Student: The starting design is an antibody Fv: VH: EVQLVESGGGLVQPGGSLRLSCATSGYTEDFYYIHWVRQAPGKGLEWVASIVNLVDRTNYNQRFKGRFTISLDKSKRTAYLQMNSLRAEDTAVYYCASRQGSIFQYWGQGTLVTVSS VL: DIQMTQSPSSLSASVGDRVTITCRASQSLLYNGRNYLHWYQQKPGKAPKVLISYASSLESGVPSRFSGSGSGTDFTLTISSLQPEDFATYYCQHNYGSRATFGQGTKVEIK

Its target is a putative DNA-binding protein from Desulfovibrio sp. TomC, possibly just one domain: MEPVIRRHALVGIDRARATLDGGQLYALDIVPEGLVLIRVMVDTGAQRYVLQPENGQPPRHYPFASSGLTSLGRVVWVIQEL

Computed backbone of the complex, before any changes:
Amino acid sequence: MEPVIRRHALVGIDRARATLDGGQLYALDIVPEGLVLIRVMVDTGAQRYVLQPENGQPPRHYPFASSGLTSLGRVVWVIQEL
Amino acid sequence: EVQLVESGGGLVQPGGSLRLSCATSGYTEDFYYIHWVRQAPGKGLEWVASIVNLVDRTNYNQRFKGRFTISLDKSKRTAYLQMNSLRAEDTAVYYCASRQGSIFQYWGQGTLVTVSS
Amino acid sequence: DIQMTQSPSSLSASVGDRVTITCRASQSLLYNGRNYLHWYQQKPGKAPKVLISYASSLESGVPSRFSGSGSGTDFTLTISSLQPEDFATYYCQHNYGSRATFGQGTKVEIK
């Protein structure tokens, strides 16, 4: 998360925009990990979401039908120290 | 670095109340979990409650629901554990802890609560 | 409601011994290719410290004599050559969302 969201950052979550669109940051509830803030890519050909960490860790893949992934909303603004 | 400091422990009579505080600092984002975990003398670790600030979500170990309440003051970056109707079995060291991913990476040094006559 | 049972509850061993501690979960902790089971060490009077994350990943600064293995419901923490500073209580732990569960603990005593 550091490359996009820095120390003392504030984020705004739009809970009404929970649908996962490609390229956006979301607050997700992942079973069993819990809440994460992560960039979501959509691979319609493979029928899966690709969760892309900003910290260089490998992407995580979730089928669209996964019961272990719930969108809580899209990150729509960030205020952070320059 | 993330730092957690508990306070508010002490001696209390059975049936009494006590509020513990967990002052936090050093988070890289305004989204975070705070947990309370307790340990009775000579016993294992027991999860008590958690709160996350982003979606106003609290969770409790069923054993403590109704007697203990977790809360968070975002402006002070301080979590609280309000403990009511205290019993001798609640005597324990109470830790606040925060996790990185799925692990409890950060812990305070604990605060002792003693419930006795 | 995941329950975790550690075995043994306590053990005594000599410096240099190989020690194994097991943790059995009441249901699988394997989710999307990851095992959500973590091992902690706690020395008397101190807060717990994470040793092994996600069943087998050694945390930074932890000696290589510690290792973790297992998947699904059965997990093992191994100390390949016990040292005097390894006298401690060891816990397995799992998170399910915001909820956490700890095993009962295994106390390791050095003879």

How do they fit together?

Tutor: Every structure and outcome here is computed, not measured. Numbering is sequential along each chain; H: and L: mark the antibody's heavy and light chains, and unprefixed residues are the target's.

The heavy chain covers hydrophobic strand residues Val11, Leu35 and Leu37 and forms a salt bridge with Asp29. Light-chain tyrosines gather around the loop from Val31 to Glu33. This is our first working design.

Student: Does H:Glu29Asp + H:Arg57Lys help, hurt or do nothing?

Tutor: It is predicted to hurt. H:Glu29 grazes Ile5 and Arg6, while H:Arg57 pairs with Asp29. Both substitutions keep the charge but shorten its reach, which may matter, although the mutant has no reliable pose to inspect.

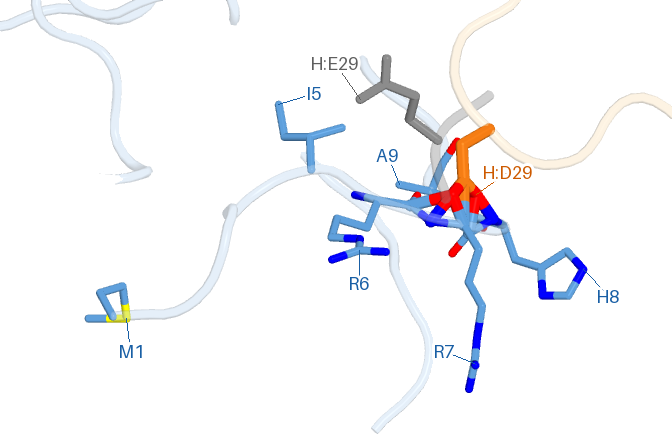
H:Glu29Asp, old side chain gray and new orange, with target residues including Ile5 and Arg6 in blue. Dashes in these pictures mark polar contacts in a single prediction; the text goes by what most predictions agree on, which may be fewer bonds.

Student: Is L:Tyr31Phe + L:Tyr54Trp positive, negative or null for affinity?

Tutor: Negative, by prediction. L:Tyr31, lying against Val31 and Pro32, loses its hydroxyl, and L:Tyr54, brushing Glu33, gains bulk. The mutant cannot be placed confidently, so the cause stays open.

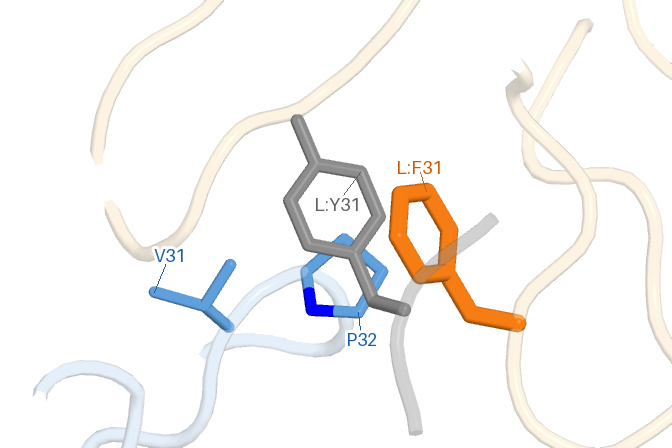
L:Tyr31Phe beside target Val31 and Pro32.

Student: Does H:Glu29Ile + L:Arg34Lys bind more or less avidly than the working design?

Tutor: About equally, as modelled, so it is not kept. H:Ile29 rests against Ile5, while L:Lys34 gives up both the Glu33 salt bridge and a like-charge encounter with Arg60. The pose shifts, and gains may offset losses.

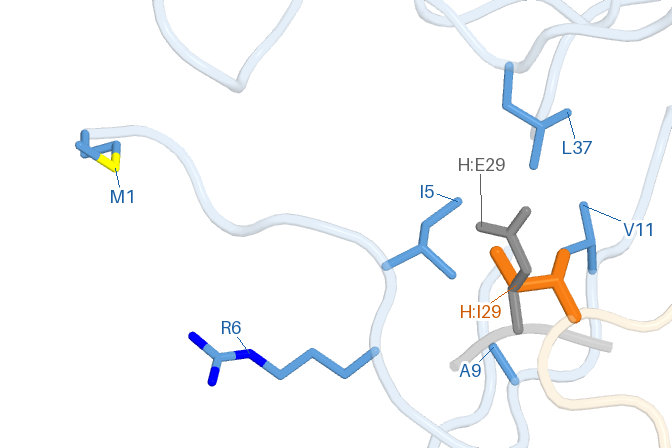
H:Glu29Ile with target Ile5, Ala9, Val11 and Leu37.

Student: Rate L:Tyr36Lys + L:Tyr54Gly: helps, hurts or neutral?

Tutor: Hurts, the prediction says. L:Tyr36 lies against Pro32 and hydrogen-bonds to Glu33. No dependable pose emerges, but flexible lysine and tiny glycine plausibly support that loop less well than two rings.

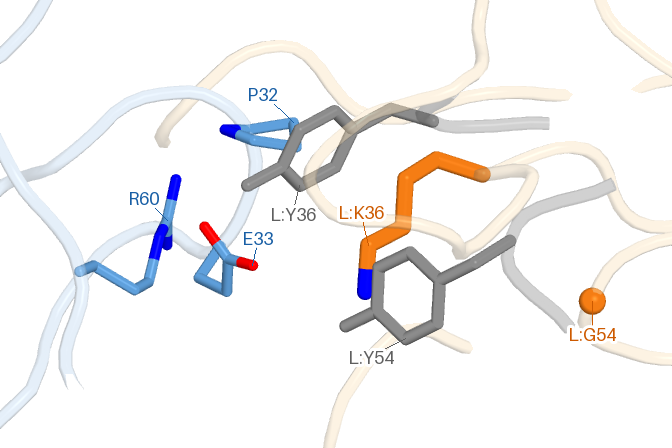
L:Tyr36Lys + L:Tyr54Gly near target Pro32, Glu33 and Arg60.

Student: And H:Tyr27Phe + L:Tyr96Glu: positive, negative or null?

Tutor: Computed as negative. H:Tyr27 only skims Arg7 and His8, whereas L:Tyr96 covers Val31 and Pro32. A charge against those nonpolar residues could be costly, though the new arrangement is uncertain.

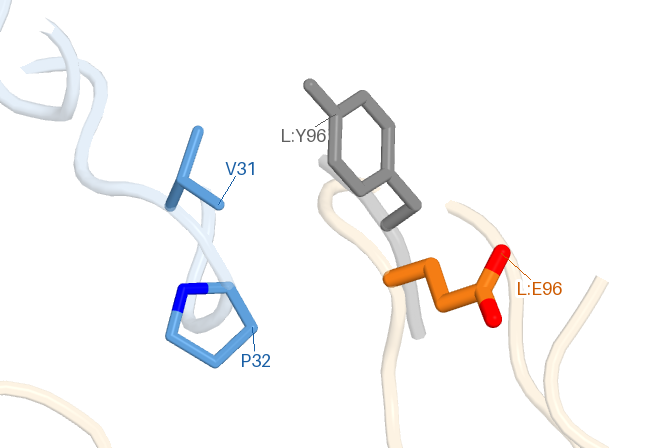
L:Tyr96Glu beside target Val31 and Pro32.

Student: Would H:Phe31Leu + L:Tyr36Met bind more or less avidly?

Tutor: Less avidly, by prediction. Aromatic rings disappear from two patches, Leu35 with Leu37 and Pro32 with Glu33. Packing may suffer at either; there is no trustworthy pose to check.

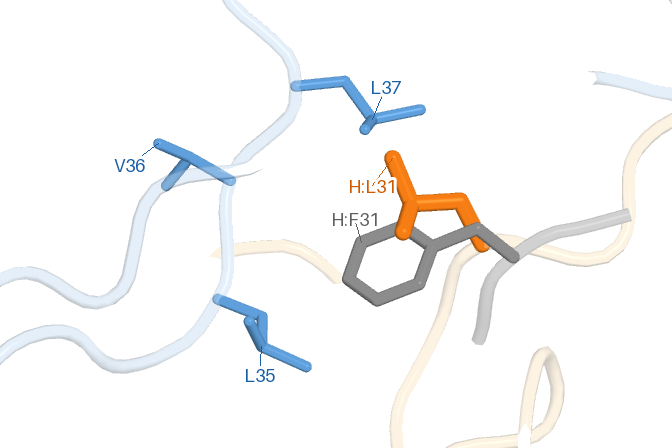
H:Phe31Leu laid onto the earlier pose, with target Leu35, Val36 and Leu37.

Student: Does L:Asn32Ser + L:Arg34Leu help or hurt?

Tutor: It is expected to hurt. L:Asn32 hydrogen-bonds to the His61 backbone, which serine may not reach, and leucine cannot replace the salt bridge to Glu33. The mutant's own contacts are unresolved.

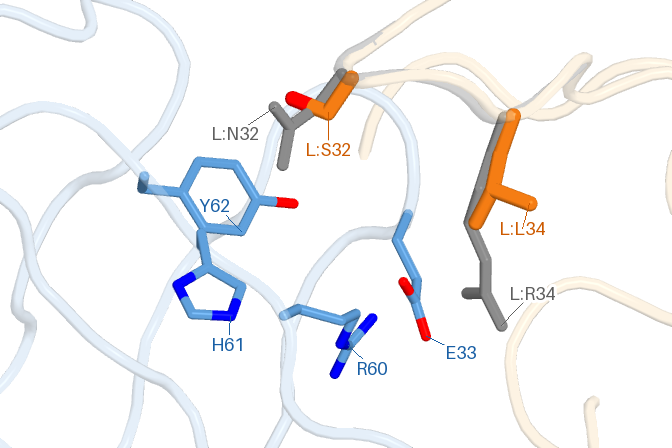
L:Asn32Ser + L:Arg34Leu laid onto the earlier pose, with target Glu33, Arg60, His61 and Tyr62.

Student: Rate H:Arg57Tyr + H:Gln100Glu as positive, negative or null.

Tutor: Positive for predicted affinity, and it becomes the working design. In CDR-H2, H:Tyr57 trades the Asp29 salt bridge for a hydrogen bond and lays its ring against Asp29 and Leu72, which seems to suit this partly polar, partly greasy spot. H:Glu100 makes no stable contact yet. The pose also shifts, bringing H:Val55 onto Ile13, so neither substitution earns sole credit.

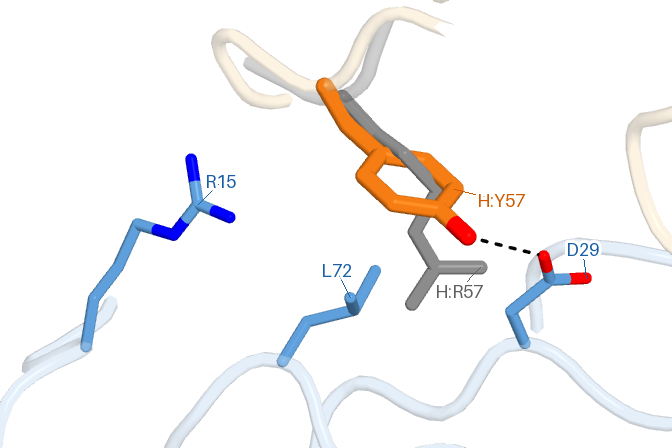
H:Arg57Tyr with target Arg15, Asp29 and Leu72, the old binder laid onto the new pose.

Student: Does H:Glu29Ser + H:Asp30Asn bind more or less avidly?

Tutor: More avidly, as modelled, and both carry forward. In CDR-H1, H:Ser29 hydrogen-bonds to Arg7, where glutamate had no lasting partner. H:Asn30 still bonds to the Arg7 backbone and adds that of Arg6. Neutral polar groups may fit this stretch better than acids.

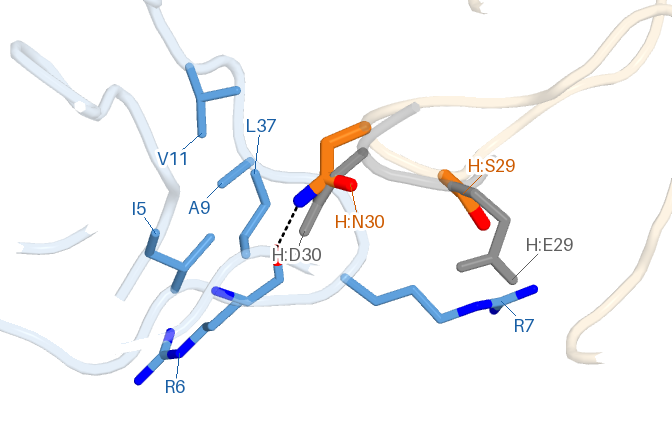
H:Glu29Ser + H:Asp30Asn near target Arg6 and Arg7, the old binder laid onto the new pose.

Student: H:Tyr57Lys: helps, hurts or neutral?

Tutor: Hurts, by prediction. Lysine forms a salt bridge with Asp29 but loses the packing there and on Leu72, suggesting that the ring is worth more than a matching charge.

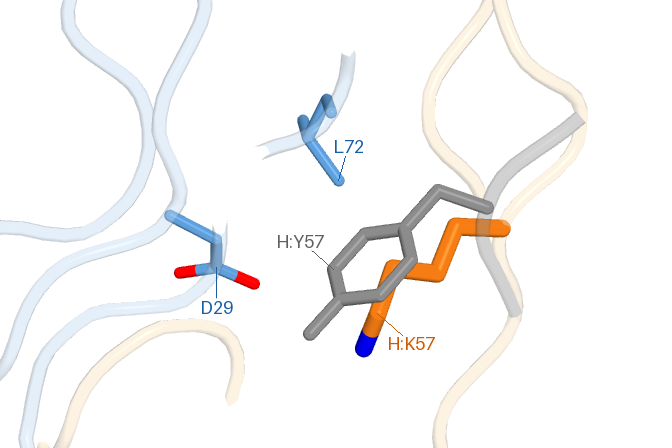
H:Tyr57Lys beside target Asp29 and Leu72.

Student: Is H:Ser29Ile + H:Leu54Val positive, negative or null?

Tutor: Computed as negative. Isoleucine drops the Arg7 hydrogen bond. H:Leu54 sits on Val11 and Ile13, whereas the shorter valine scarcely reaches Ile13. Either loss could be responsible.

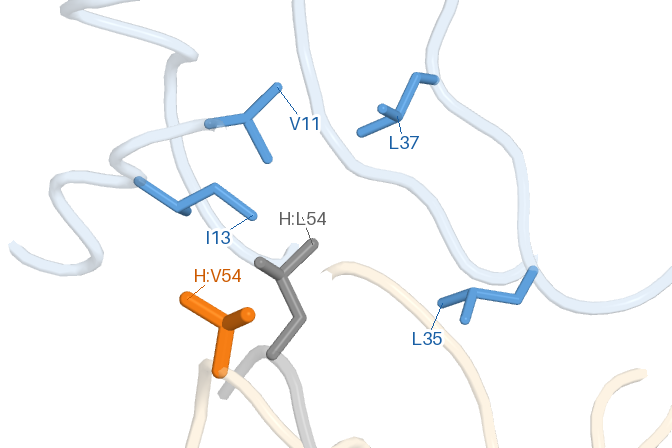
H:Leu54Val with target Val11, Ile13, Leu35 and Leu37.

Student: Would H:Phe31Asn + H:Tyr57Phe bind more or less avidly?

Tutor: Less avidly, the prediction says. Small, polar H:Asn31 hardly meets Leu35 and Leu37. H:Phe57 keeps its packing but lacks the hydroxyl that bonds to Asp29. The two effects cannot be separated.

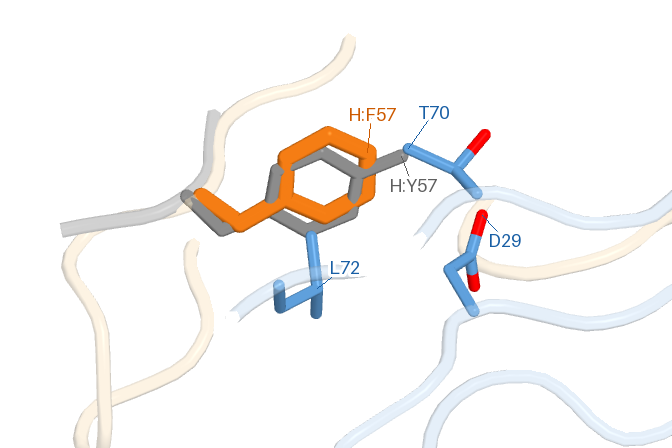
H:Tyr57Phe beside target Asp29, Thr70 and Leu72.

Student: Does H:Tyr33Ser help or hurt?

Tutor: It is predicted to help, and joins the working design. Serine surrenders tyrosine's packing and backbone hydrogen bond at Leu35, so local contacts don't explain the gain. Perhaps removing the ring lets CDR-H1 resettle: H:Asn30 leaves Arg6 and Arg7 for Leu10, H:Thr28 bonds to His8, and H:Ser29 bonds to the Ala9 backbone.

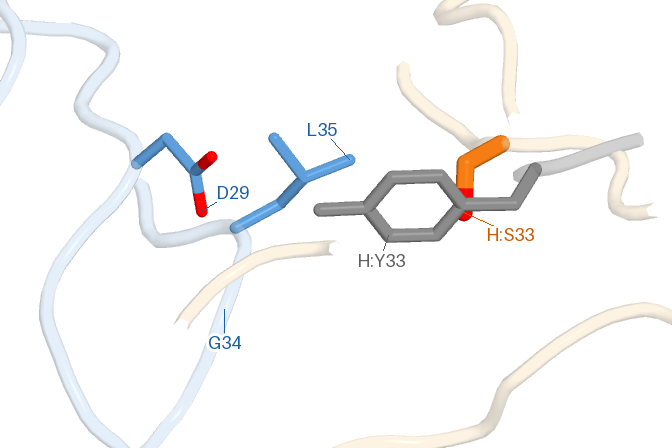
H:Tyr33Ser with target Asp29, Gly34 and Leu35.

Student: Rate H:Phe31Gly as positive, negative or null.

Tutor: Negative for modelled affinity. H:Phe31 by now nestles among Ile13, Ala27, Leu35, Leu37 and Leu72. Glycine merely grazes Leu35, probably leaving that hydrophobic patch unfilled.

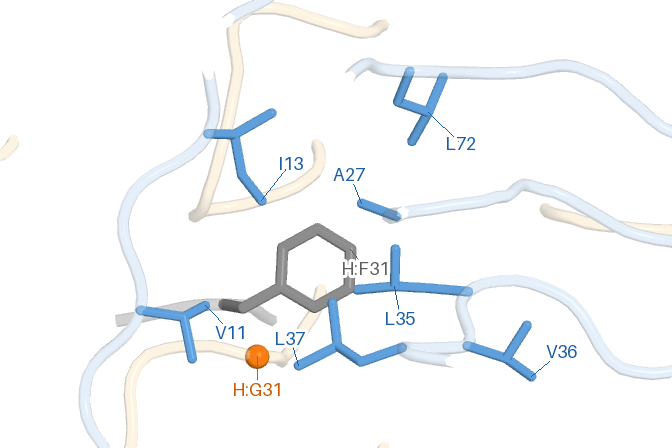
H:Phe31Gly among target Ile13, Ala27, Leu35, Leu37 and Leu72.

Student: Does L:Tyr36Arg + L:Gly97Asp bind more or less avidly?

Tutor: Far less avidly, by prediction. L:Tyr36 covers Pro32 and hydrogen-bonds to Glu33 and Arg60; arginine instead leans on Val31. L:Asp97 bonds to Thr70, but glycine's backbone bond with Pro32 is gone. Together they appear to undo much of the hold on this loop.

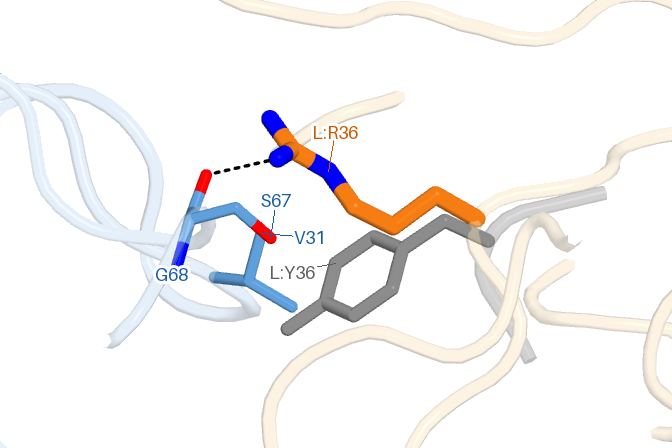
L:Tyr36Arg with target Val31, Ser67 and Gly68, the old binder laid onto the new pose.

Student: H:Tyr57Arg: helps, hurts or neutral?

Tutor: It is predicted to hurt badly. Arginine restores the Asp29 salt bridge and still touches Thr70 and Leu72, so contacts alone don't explain so large a drop. A rigid ring may fit better than a flexible, charged chain, as the lysine mutant also suggests.

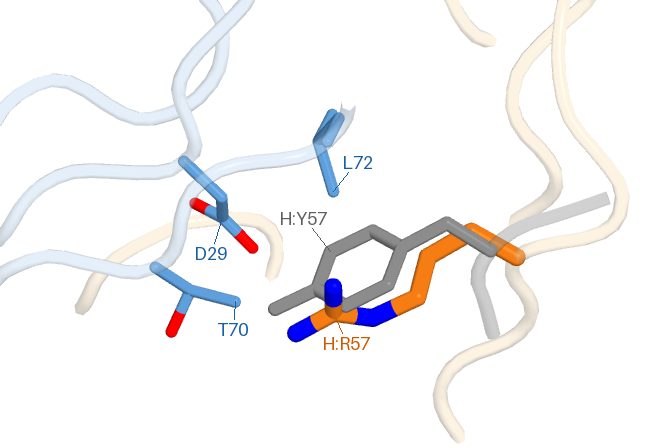
H:Tyr57Arg beside target Asp29, Thr70 and Leu72.

Student: Is H:Ser29Ile alone positive, negative or null?

Tutor: Roughly null, as computed, so serine stays. Isoleucine only brushes nearby nonpolar residues and loses the Ala9 backbone bond, but H:Thr28 gains one there in place of its His8 bond. This hints that H:Leu54Val causes the earlier pair's loss, although the working design has since changed.

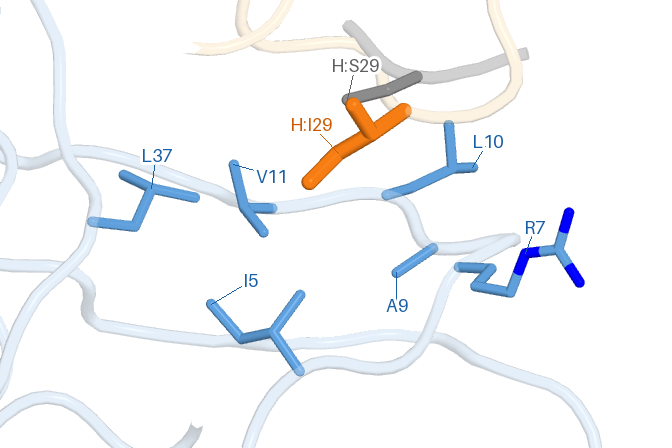
H:Ser29Ile with target Ile5, Ala9, Val11 and Leu37.

Student: Which design comes out best overall?

Tutor: The one carrying H:Glu29Ser + H:Asp30Asn + H:Tyr33Ser + H:Arg57Tyr + H:Gln100Glu: VH: EVQLVESGGGLVQPGGSLRLSCATSGYTSNFYSIHWVRQAPGKGLEWVASIVNLVDYTNYNQRFKGRFTISLDKSKRTAYLQMNSLRAEDTAVYYCASREGSIFQYWGQGTLVTVSS VL: DIQMTQSPSSLSASVGDRVTITCRASQSLLYNGRNYLHWYQQKPGKAPKVLISYASSLESGVPSRFSGSGSGTDFTLTISSLQPEDFATYYCQHNYGSRATFGQGTKVEIK

It is predicted to bind far better than the start, with moderate confidence in its interface, where H:Glu100 now forms a salt bridge with Arg7.

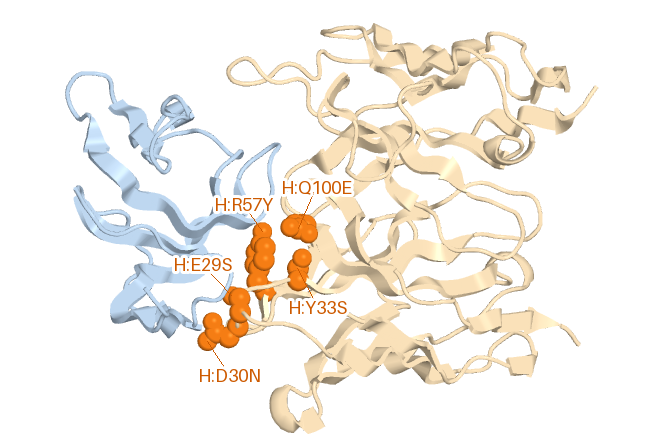
The final complex, target pale blue and binder pale orange, with side chains that differ from the start as orange spheres.

Student: So what does this target want from a binder?

Tutor: The predictions favor aromatic rings on its strands: H:Phe31 in the hydrophobic patch around Leu35 and Leu37, and H:Tyr57 bonding to Asp29 while covering Leu72. Leucine's reach at H:54 probably helps too. Elsewhere in CDR-H1 they favor a small serine at H:33 and neutral residues at H:29 and H:30, with H:29 accepting serine or isoleucine.

At the Val31 to Glu33 loop, they favor keeping L:Tyr31, L:Tyr36, L:Tyr96 and L:Gly97, though that evidence comes entirely from paired substitutions. They argue against putting charges at L:36, L:96 or L:97, shrinking H:Phe31, or exchanging H:Tyr57 for lysine or arginine, even to gain a salt bridge.